A Two-Helix Minibinder on the C-Terminal Domain of an EF-Tu-Type Elongation Factor

The surface covered in this example is a patch of strands and loops on the translation elongation factor EFTu/EF1A C-terminal domain-containing protein from Leifsonia. The patch is rich in arginine, with a few acidic residues, two tyrosines and several prolines and glycines among them. It therefore offers a binder positive charge to pair with, aromatic faces to lie against, and exposed backbone to hydrogen-bond. The binder is a minibinder of 66 residues that meets this patch with two helices and the loop between them. All structures and all binding outcomes described here were computed with a model; none was measured in a laboratory.

Target sequence: MRVQSIRATVRLLPGGRRSPVSLDRGYRPHLVVTDGDPLGVVIRGVGRARLEPGGDEVEVLVELPYDIDYGALVPGATFSVREGPNVIGTGIVLRRRPSER
Starting binder sequence: MMSKEEYNAIYLRLYSKKMRAYEAGADEAYVQKLHDALIPLIADYKRYRRGEVSAEVVRRLGRQYL

Predicted starting complex, target first:
């Protein structure tokens, strides 16, 4: 099965993480859309390679690699970025990338 | 027989193992393997909550990776 992806913006909250996130090797948090289940993703950079706590939003590529329901991640949807139980960031879906099929 | 607190502890331990590996520069395939493992953990906890599997199913997944 081909991996779907989305483009999104992501911003790390100032009090969430102690340190920046590197996007060079794929960052693997969970995303949550309003009361939904945690959705495992892989986040990669599309220009900037880092997310700074309290920094500006950064455009990213979000890979959706699992056979789970990612249907909530529609353009305009907001989501939280979670590491375990901790919300450490927020984001907005910009666009969905169609499957290669 | 499994509290939300017990489940959250297993989830956090596995997630933390993954993040420590990522921060330490471990091979991406290994980090991905730990990320993959969270899928059945979440799914099995949901099945446990619905009465479909025992708490031991969830605990076994934790032991497999921790």
């Amino acid at each position: 099965m081909r991996v779907q992806s989305i483009r999104a913006t992501v911003r790390l909250l100032p009090g969430g993480r102690r340190s920046p996130v590197s996007l060079d090797r794929g960052y693997r948090p969970h995303l949550v859309v309003t009361d939904g289940d945690p959705l495992g993703v892989v986040i990669r950079g599309v220009g900037r390679a880092r997310l700074e706590p309290g920094g500006d939003e950064v455009e990213v590529l979000v890979e959706l690699p699992y056979d789970i329901d990612y249907g909530a991640l529609v353009p305009g949807a907001t989501f939280s970025v979670r590491e375990g139980p901790n919300v450490i960031g927020t984001g907005i879906v910009l666009r969905r990338r169609p499957s290669e099929r | 027989m499994m509290s939300k607190e017990e489940y959250n502890a297993i989830y956090l331990r596995l997630y933390s193992k993954k993040m420590r590996a990522y921060e330490a520069g471990a091979d991406e395939a290994y980090v991905q393997k730990l990320h993959d493992a969270l899928i059945p953990l979440i799914a099995d906890y949901k099945r446990y909550r619905r009465g479909e599997v025992s708490a031991e199913v969830v605990r076994r997944l934790g032991r497999q990776y921790l």

In the modelled starting complex, helix 1 of the binder ran along target residues R17, S22, G26 to H30 and R82 to P85. Its residues Y11, L12, Y15, K18, M19, Y22 and E23 faced the target. Helix 2 covered R28, P38, G40, V41, Y66 and I68 through E28, Q32, H35, D36, I39 and I42, while L38 touched H30 and K46 formed a salt bridge with D37. Each trial below changed the best design found so far, called the baseline, and was compared with it.

Trial 1 made the mutation L12D in helix 1. In the starting design, the binder's L12 lay against P85 of the target, a nonpolar contact near the end of the interface. After L12D, the binder was predicted to show a gain in affinity over the baseline, and the mutation was carried forward. D12 still touched P85, while I42, in helix 2, lost its contact with P38. The contacts alone do not explain the gain. One possible reason is that a negative charge is welcome opposite a surface with so many arginines.

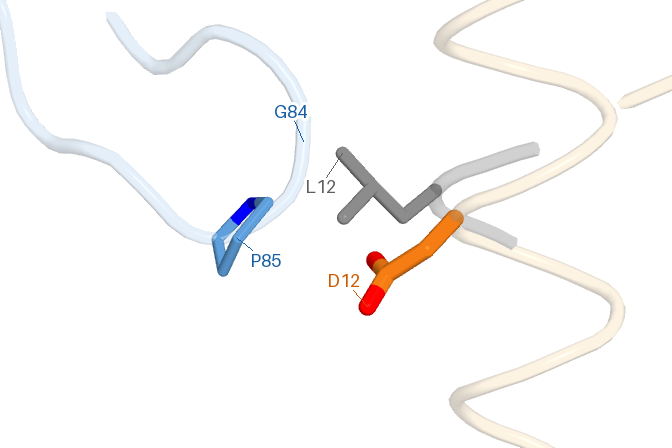
Close-up of L12D near target residues G84 and P85, with the old side chain in gray, the new one in orange and the target's residues in blue. Only one of the repeated predictions is pictured each time, with dashes for its possible hydrogen bonds; the text goes by what most predictions agree on, which may be fewer bonds.

Trial 2 made the mutation Y22F, also in helix 1. The side chain of Y22 hydrogen-bonded to the backbone of the target's S22 and its ring rested on Y27. Phenylalanine keeps the ring but has no hydroxyl. By the model's estimate, Y22F appeared to be neutral for binding, so the baseline kept its tyrosine. F22 lost the hydrogen bond to S22, stayed against Y27 and added a contact with V21. The extra nonpolar contact may have made up for the missing hydrogen bond.

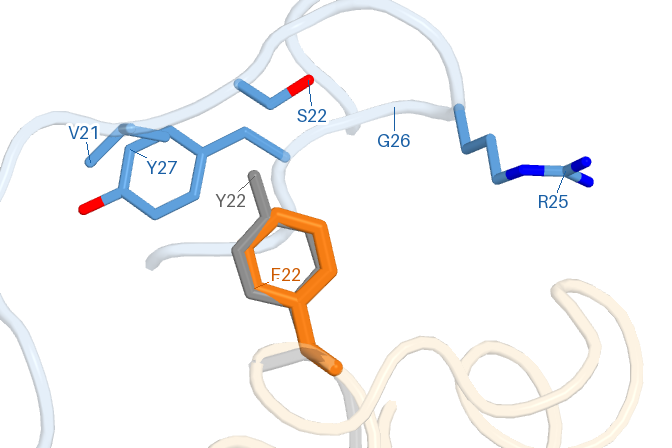
Close-up of Y22F with target residues V21, S22, R25, G26 and Y27.

Trial 3 moved to helix 2 with the mutation Q32K. Q32 hydrogen-bonded to R28 and Y66 of the target and also lay against R28. Q32K versus the baseline: predicted equivalent, and the baseline stayed as it was. K32 made only marginal contact with R28 and Y66, and the salt bridge between the binder's E28 and the target's R44 was lost, while M19 gained a contact with E83. Placing a lysine near an arginine would be expected to cost something through like charges, so the contacts do not fully account for the tie.

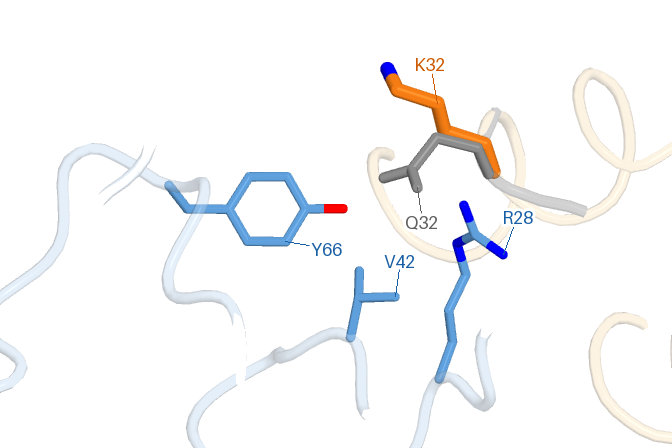
Close-up of Q32K with target residues R28, V42 and Y66.

Trial 4 returned to position 22 with the mutation Y22W. The baseline residue was still Y22, bonded through its side chain to the backbone of S22 and stacked near Y27. After Y22W, the binder was predicted to show parity in affinity with the baseline, and tyrosine was retained. W22 gave up the bond to S22, but its side chain hydrogen-bonded to the backbone of G26, its own backbone hydrogen-bonded to R25, and it touched V21 and Y27. I42 also regained its contact with P38. A large aromatic residue with some polarity seems able to replace one set of contacts with another here.

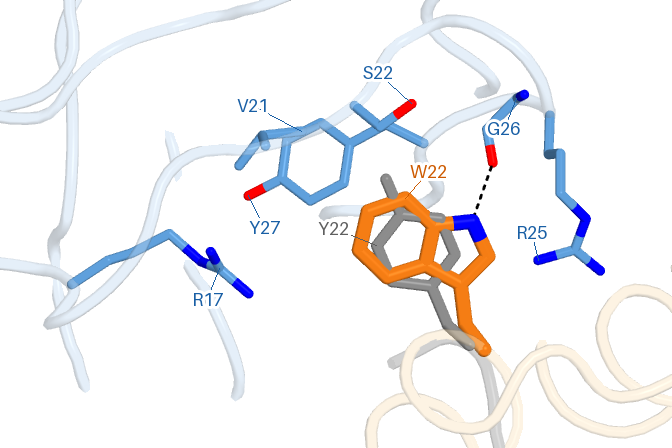
Close-up of Y22W with target residues R17, V21, S22, R25, G26 and Y27.

Trial 5 tested a third replacement at the same position, Y22K, which exchanged the aromatic ring for a flexible, positively charged chain. The contacts at stake were again those with S22 and Y27. By the model's estimate, Y22K appeared to compromise binding severely, and the baseline was unchanged. The model could not place this variant reliably on the target, so there were no new contacts to interpret. The likely reason is the loss of the ring, made worse by positive charge near the target's R17 and R25.

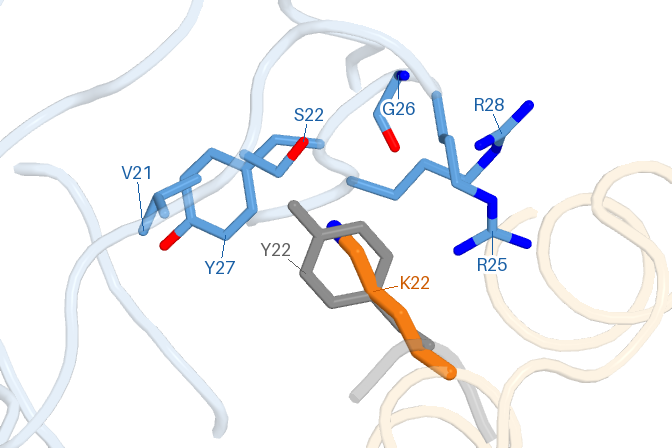
Close-up of Y22K, laid onto the earlier design's pose, with target residues V21, S22, R25, G26, Y27 and R28.

Trial 6 made the mutation E23D in helix 1. E23 formed a salt bridge with the target's R17, and aspartate carries the same charge on a side chain one carbon shorter. E23D versus the baseline: predicted stronger, and D23 joined D12 in the new baseline. The salt bridge to R17 was kept. Elsewhere, M19 gained a contact with E83, and the side chain of E28 hydrogen-bonded to the backbone of G26. The shorter acid may have allowed a slightly better fit around it.

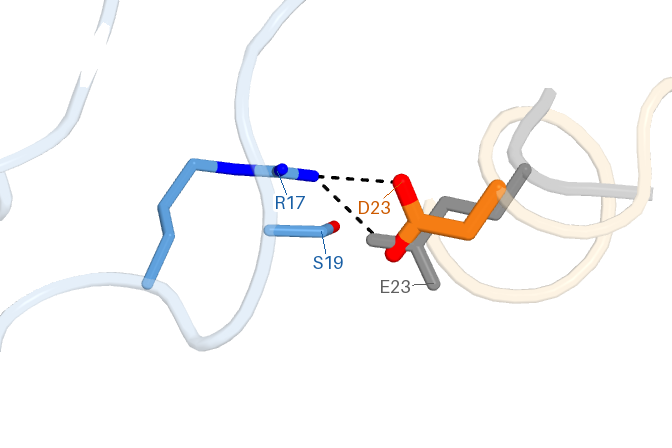
Close-up of E23D with target residues R17 and S19.

Trial 7 repeated the mutation Y22F, now in the baseline containing D23. In this setting Y22 hydrogen-bonded through its side chain to the backbone of S22 and through its own backbone to R25, and it lay against R25 and Y27. After Y22F, the binder was predicted to show a large loss in affinity relative to the baseline, and Y22 stayed. No reliable placement was found for the variant. The same mutation had been neutral beside E23, so its effect evidently depended on context; the hydroxyl may have mattered more once D23 was present.

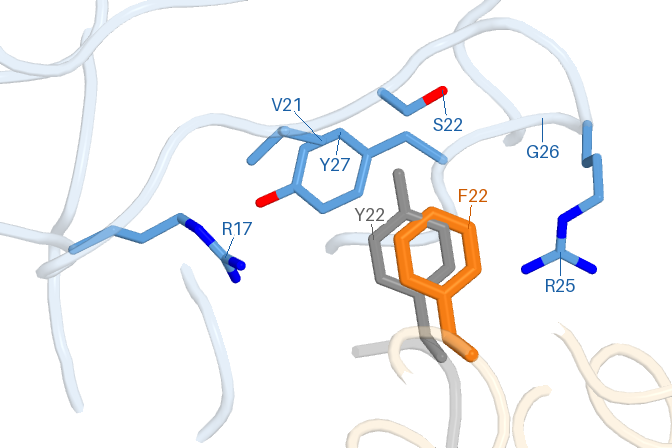
Close-up of Y22F with target residues R17, V21, S22, R25, G26 and Y27.

Trial 8 made the mutation A26L in the loop between the helices. A26 met the target through its backbone, which hydrogen-bonded to R25. By the model's estimate, A26L appeared to be neutral, and alanine was kept. L26 made the same backbone hydrogen bond and nothing more. That fits a position where the side chain does little for the interface.

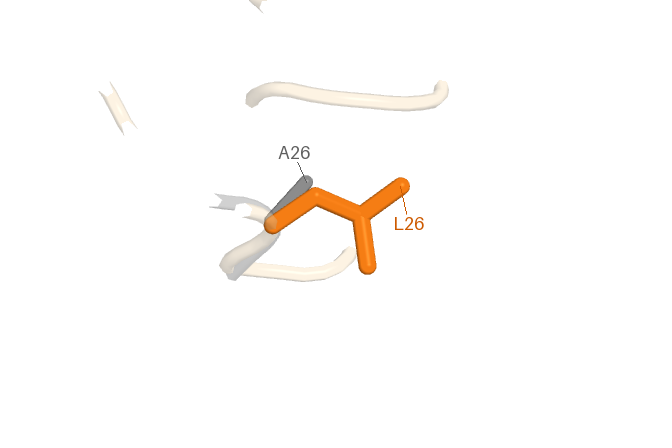
Close-up of A26L, where no target residue is close enough to be drawn.

Trial 9 made the mutation H35Q in helix 2. H35 sat against R28, G40 and Y66 of the target, and its side chain hydrogen-bonded to the backbone of V41. H35Q versus the baseline: predicted far weaker, so H35 remained. Q35 kept the bond to V41 and the contacts with R28 and Y66, but lost G40. Nearby, Q32 lost its hydrogen bond to Y66, and so did the backbone of D36. Glutamine is polar but lacks the aromatic ring, which may be what held this cluster together.

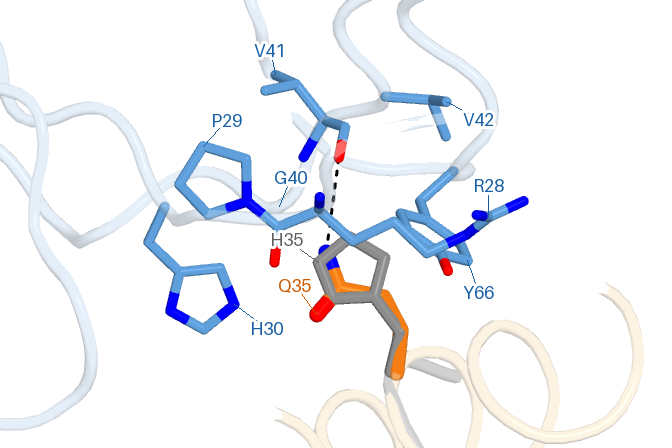
Close-up of H35Q with target residues R28, P29, H30, G40, V41, V42 and Y66.

Trial 10 made the mutation M19H in helix 1. M19 rested against E83 of the target. After M19H, the binder was predicted to show a large loss in affinity relative to the baseline, and methionine was kept. The model gave no dependable position for the variant. Histidine is more polar and more rigid than methionine, and probably fitted this spot less well.

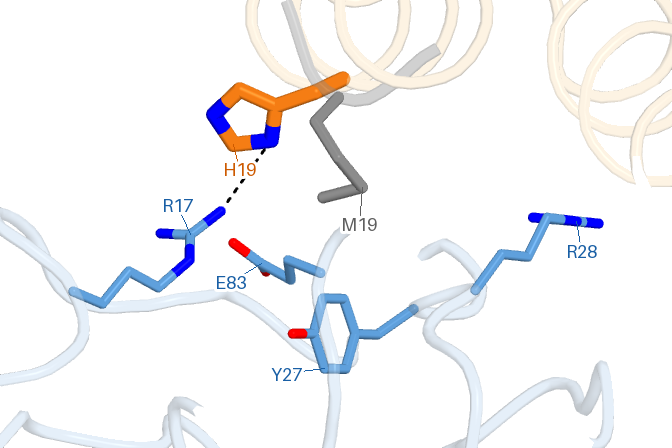
Close-up of M19H with target residues R17, Y27, R28 and E83.

Trial 11 made the mutation K18D, one residue earlier in the same helix. The side chain of K18 hydrogen-bonded to the backbone of the target's R28. By the model's estimate, K18D appeared to compromise binding severely, and K18 was retained. Again the variant could not be placed with confidence. Aspartate is much shorter than lysine and probably could not reach the same backbone.

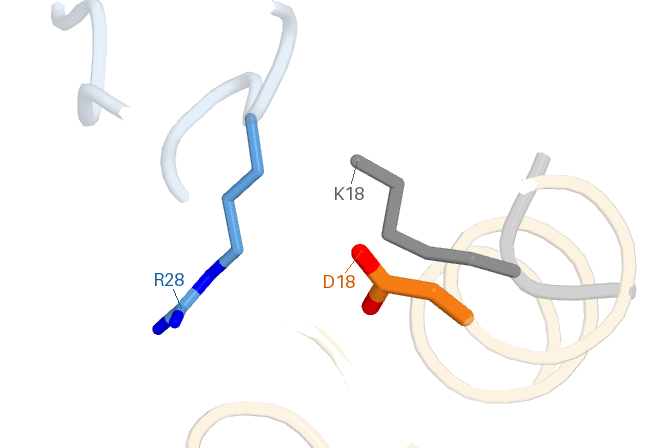
Close-up of K18D with target residue R28.

Trial 12 made the mutation Y15L in the middle of helix 1. Y15 lay against H30, E83 and G84, and its side chain hydrogen-bonded to the backbone of H30 and R82. Y15L versus the baseline: predicted far weaker, so the tyrosine stayed. No trustworthy pose emerged. Leucine is nonpolar and cannot replace those hydrogen bonds, nor does it offer an aromatic ring.

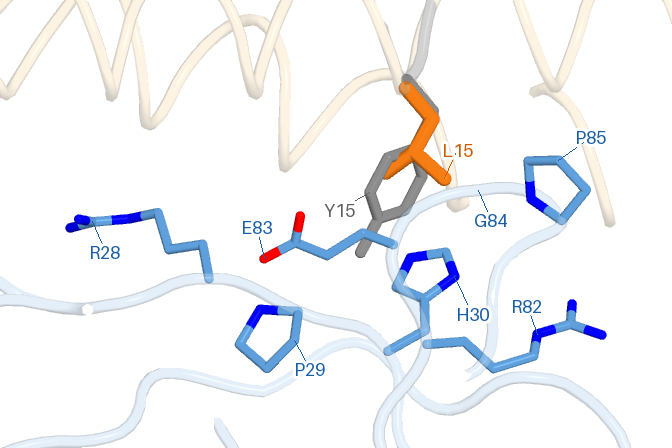
Close-up of Y15L, laid onto the earlier design's pose, with target residues R28, P29, H30, R82, E83, G84 and P85.

Trial 13 made the mutation V31Q in helix 2. V31 had only slight contact with R25 and R28 of the target. After V31Q, the binder was predicted to show a loss in affinity relative to the baseline, and valine was kept. Q31 did lie against R28, but E28 no longer did, and the backbone of A26 lost its hydrogen bond to R25. The larger polar side chain may have gained its contact at its neighbours' expense.

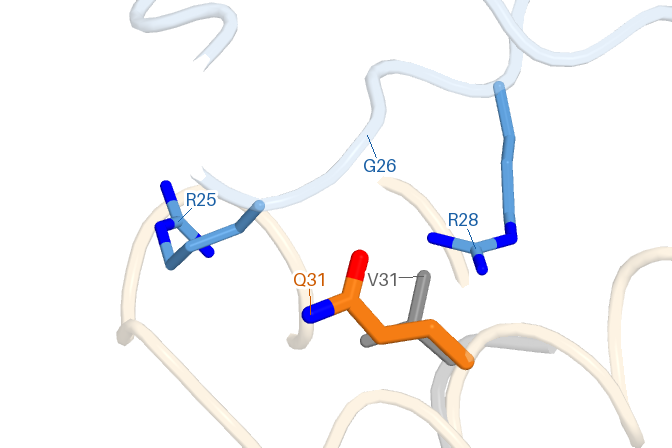
Close-up of V31Q with target residues R25, G26 and R28.

Trial 14 made the mutation D36R, also in helix 2. D36 was devoted to the target's Y66, touching it and hydrogen-bonding to it through both side chain and backbone. By the model's estimate, D36R appeared to compromise binding severely, and D36 remained. The variant had no reliable placement. Arginine is far larger than aspartate and opposite in charge, so it was probably a poor substitute beside Y66.

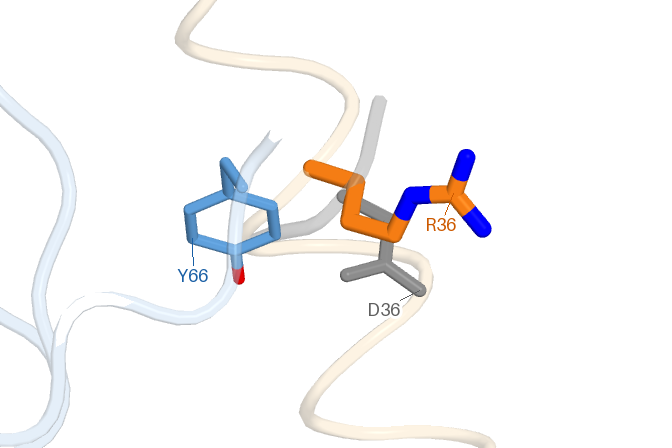
Close-up of D36R with target residue Y66.

Trial 15 made the mutation D27L in the loop between the helices. D27 had no lasting contact with the target. D27L versus the baseline: predicted far weaker, so D27 was kept. The model could not settle the variant on the target, and the contacts do not explain why. A polar residue may suit this loop better than a greasy one, perhaps by helping the binder hold its own shape.

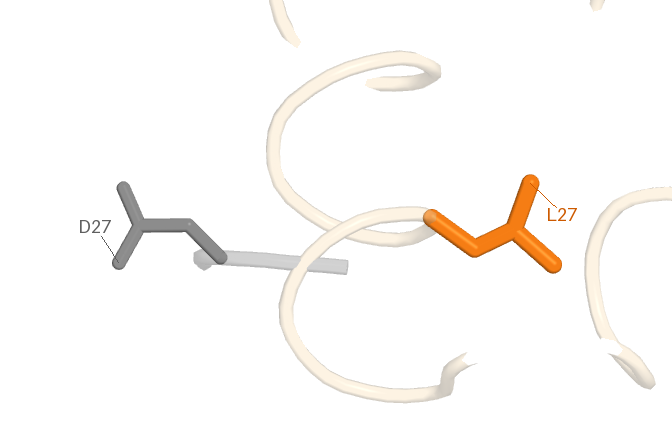
Close-up of D27L, laid onto the earlier design's pose, where no target residue is close enough to be drawn.

Trial 16 made the mutation I39V in helix 2. I39 touched Y66 and I68 of the target, and valine is the same kind of side chain with one carbon fewer. After I39V, the binder was predicted to show a gain in affinity over the baseline, and V39 was carried forward. V39 kept Y66 but lost I68, so the contacts do not account for the improvement. A slightly smaller side chain may simply have fitted better.

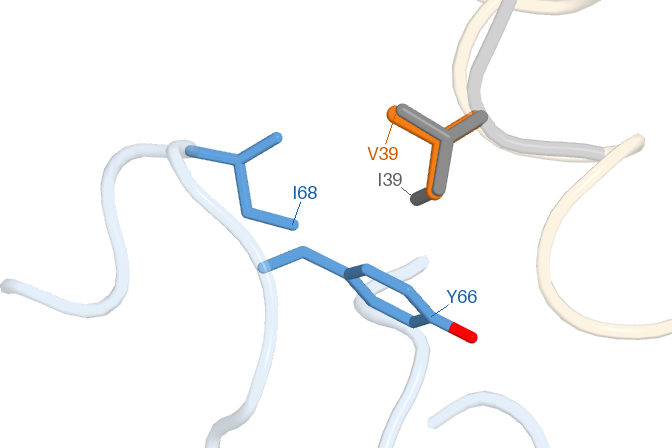
Close-up of I39V with target residues Y66 and I68.

The best design overall was therefore the starting binder with L12D + E23D + I39V, and its predicted binding was far better than that of the start.

Final binder sequence: MMSKEEYNAIYDRLYSKKMRAYDAGADEAYVQKLHDALVPLIADYKRYRRGEVSAEVVRRLGRQYL

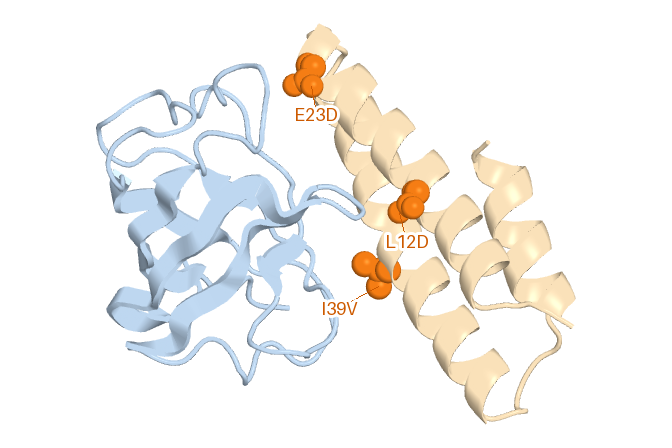
The whole final complex, with the target in pale blue, the binder in pale orange, and the side chains that differ from the start shown as orange spheres.

Taken together, the predictions favor a binder that meets this target with aromatic and polar side chains along helix 1 and a compact cluster around Y66 along helix 2. Position 15 favors tyrosine, which combines a ring with hydrogen bonds to the backbone of H30 and R82. Position 22 favors an aromatic residue: phenylalanine and tryptophan matched tyrosine beside E23, but beside D23 phenylalanine was predicted to be much worse, so tyrosine is the safer choice. Position 18 favors lysine over aspartate, and position 19 favors methionine over histidine. At position 23 an acid pairs with R17, and the shorter aspartate was preferred to glutamate. Aspartate was also preferred to leucine at position 12, for reasons the contacts leave open.

On helix 2, the predictions favor histidine at position 35, aspartate at 36 and a small branched nonpolar residue at 39, all near Y66. E28, which pairs with R28 and R44, looks valuable but was never mutated. Position 32 tolerated lysine in the one background tried, and position 26 tolerated leucine. The changes to avoid are a lysine at 22, an arginine at 36, and a larger polar residue at 31 that may disturb its neighbours. Position 27 adds a last caution: a residue that does not touch the target can still matter to the prediction.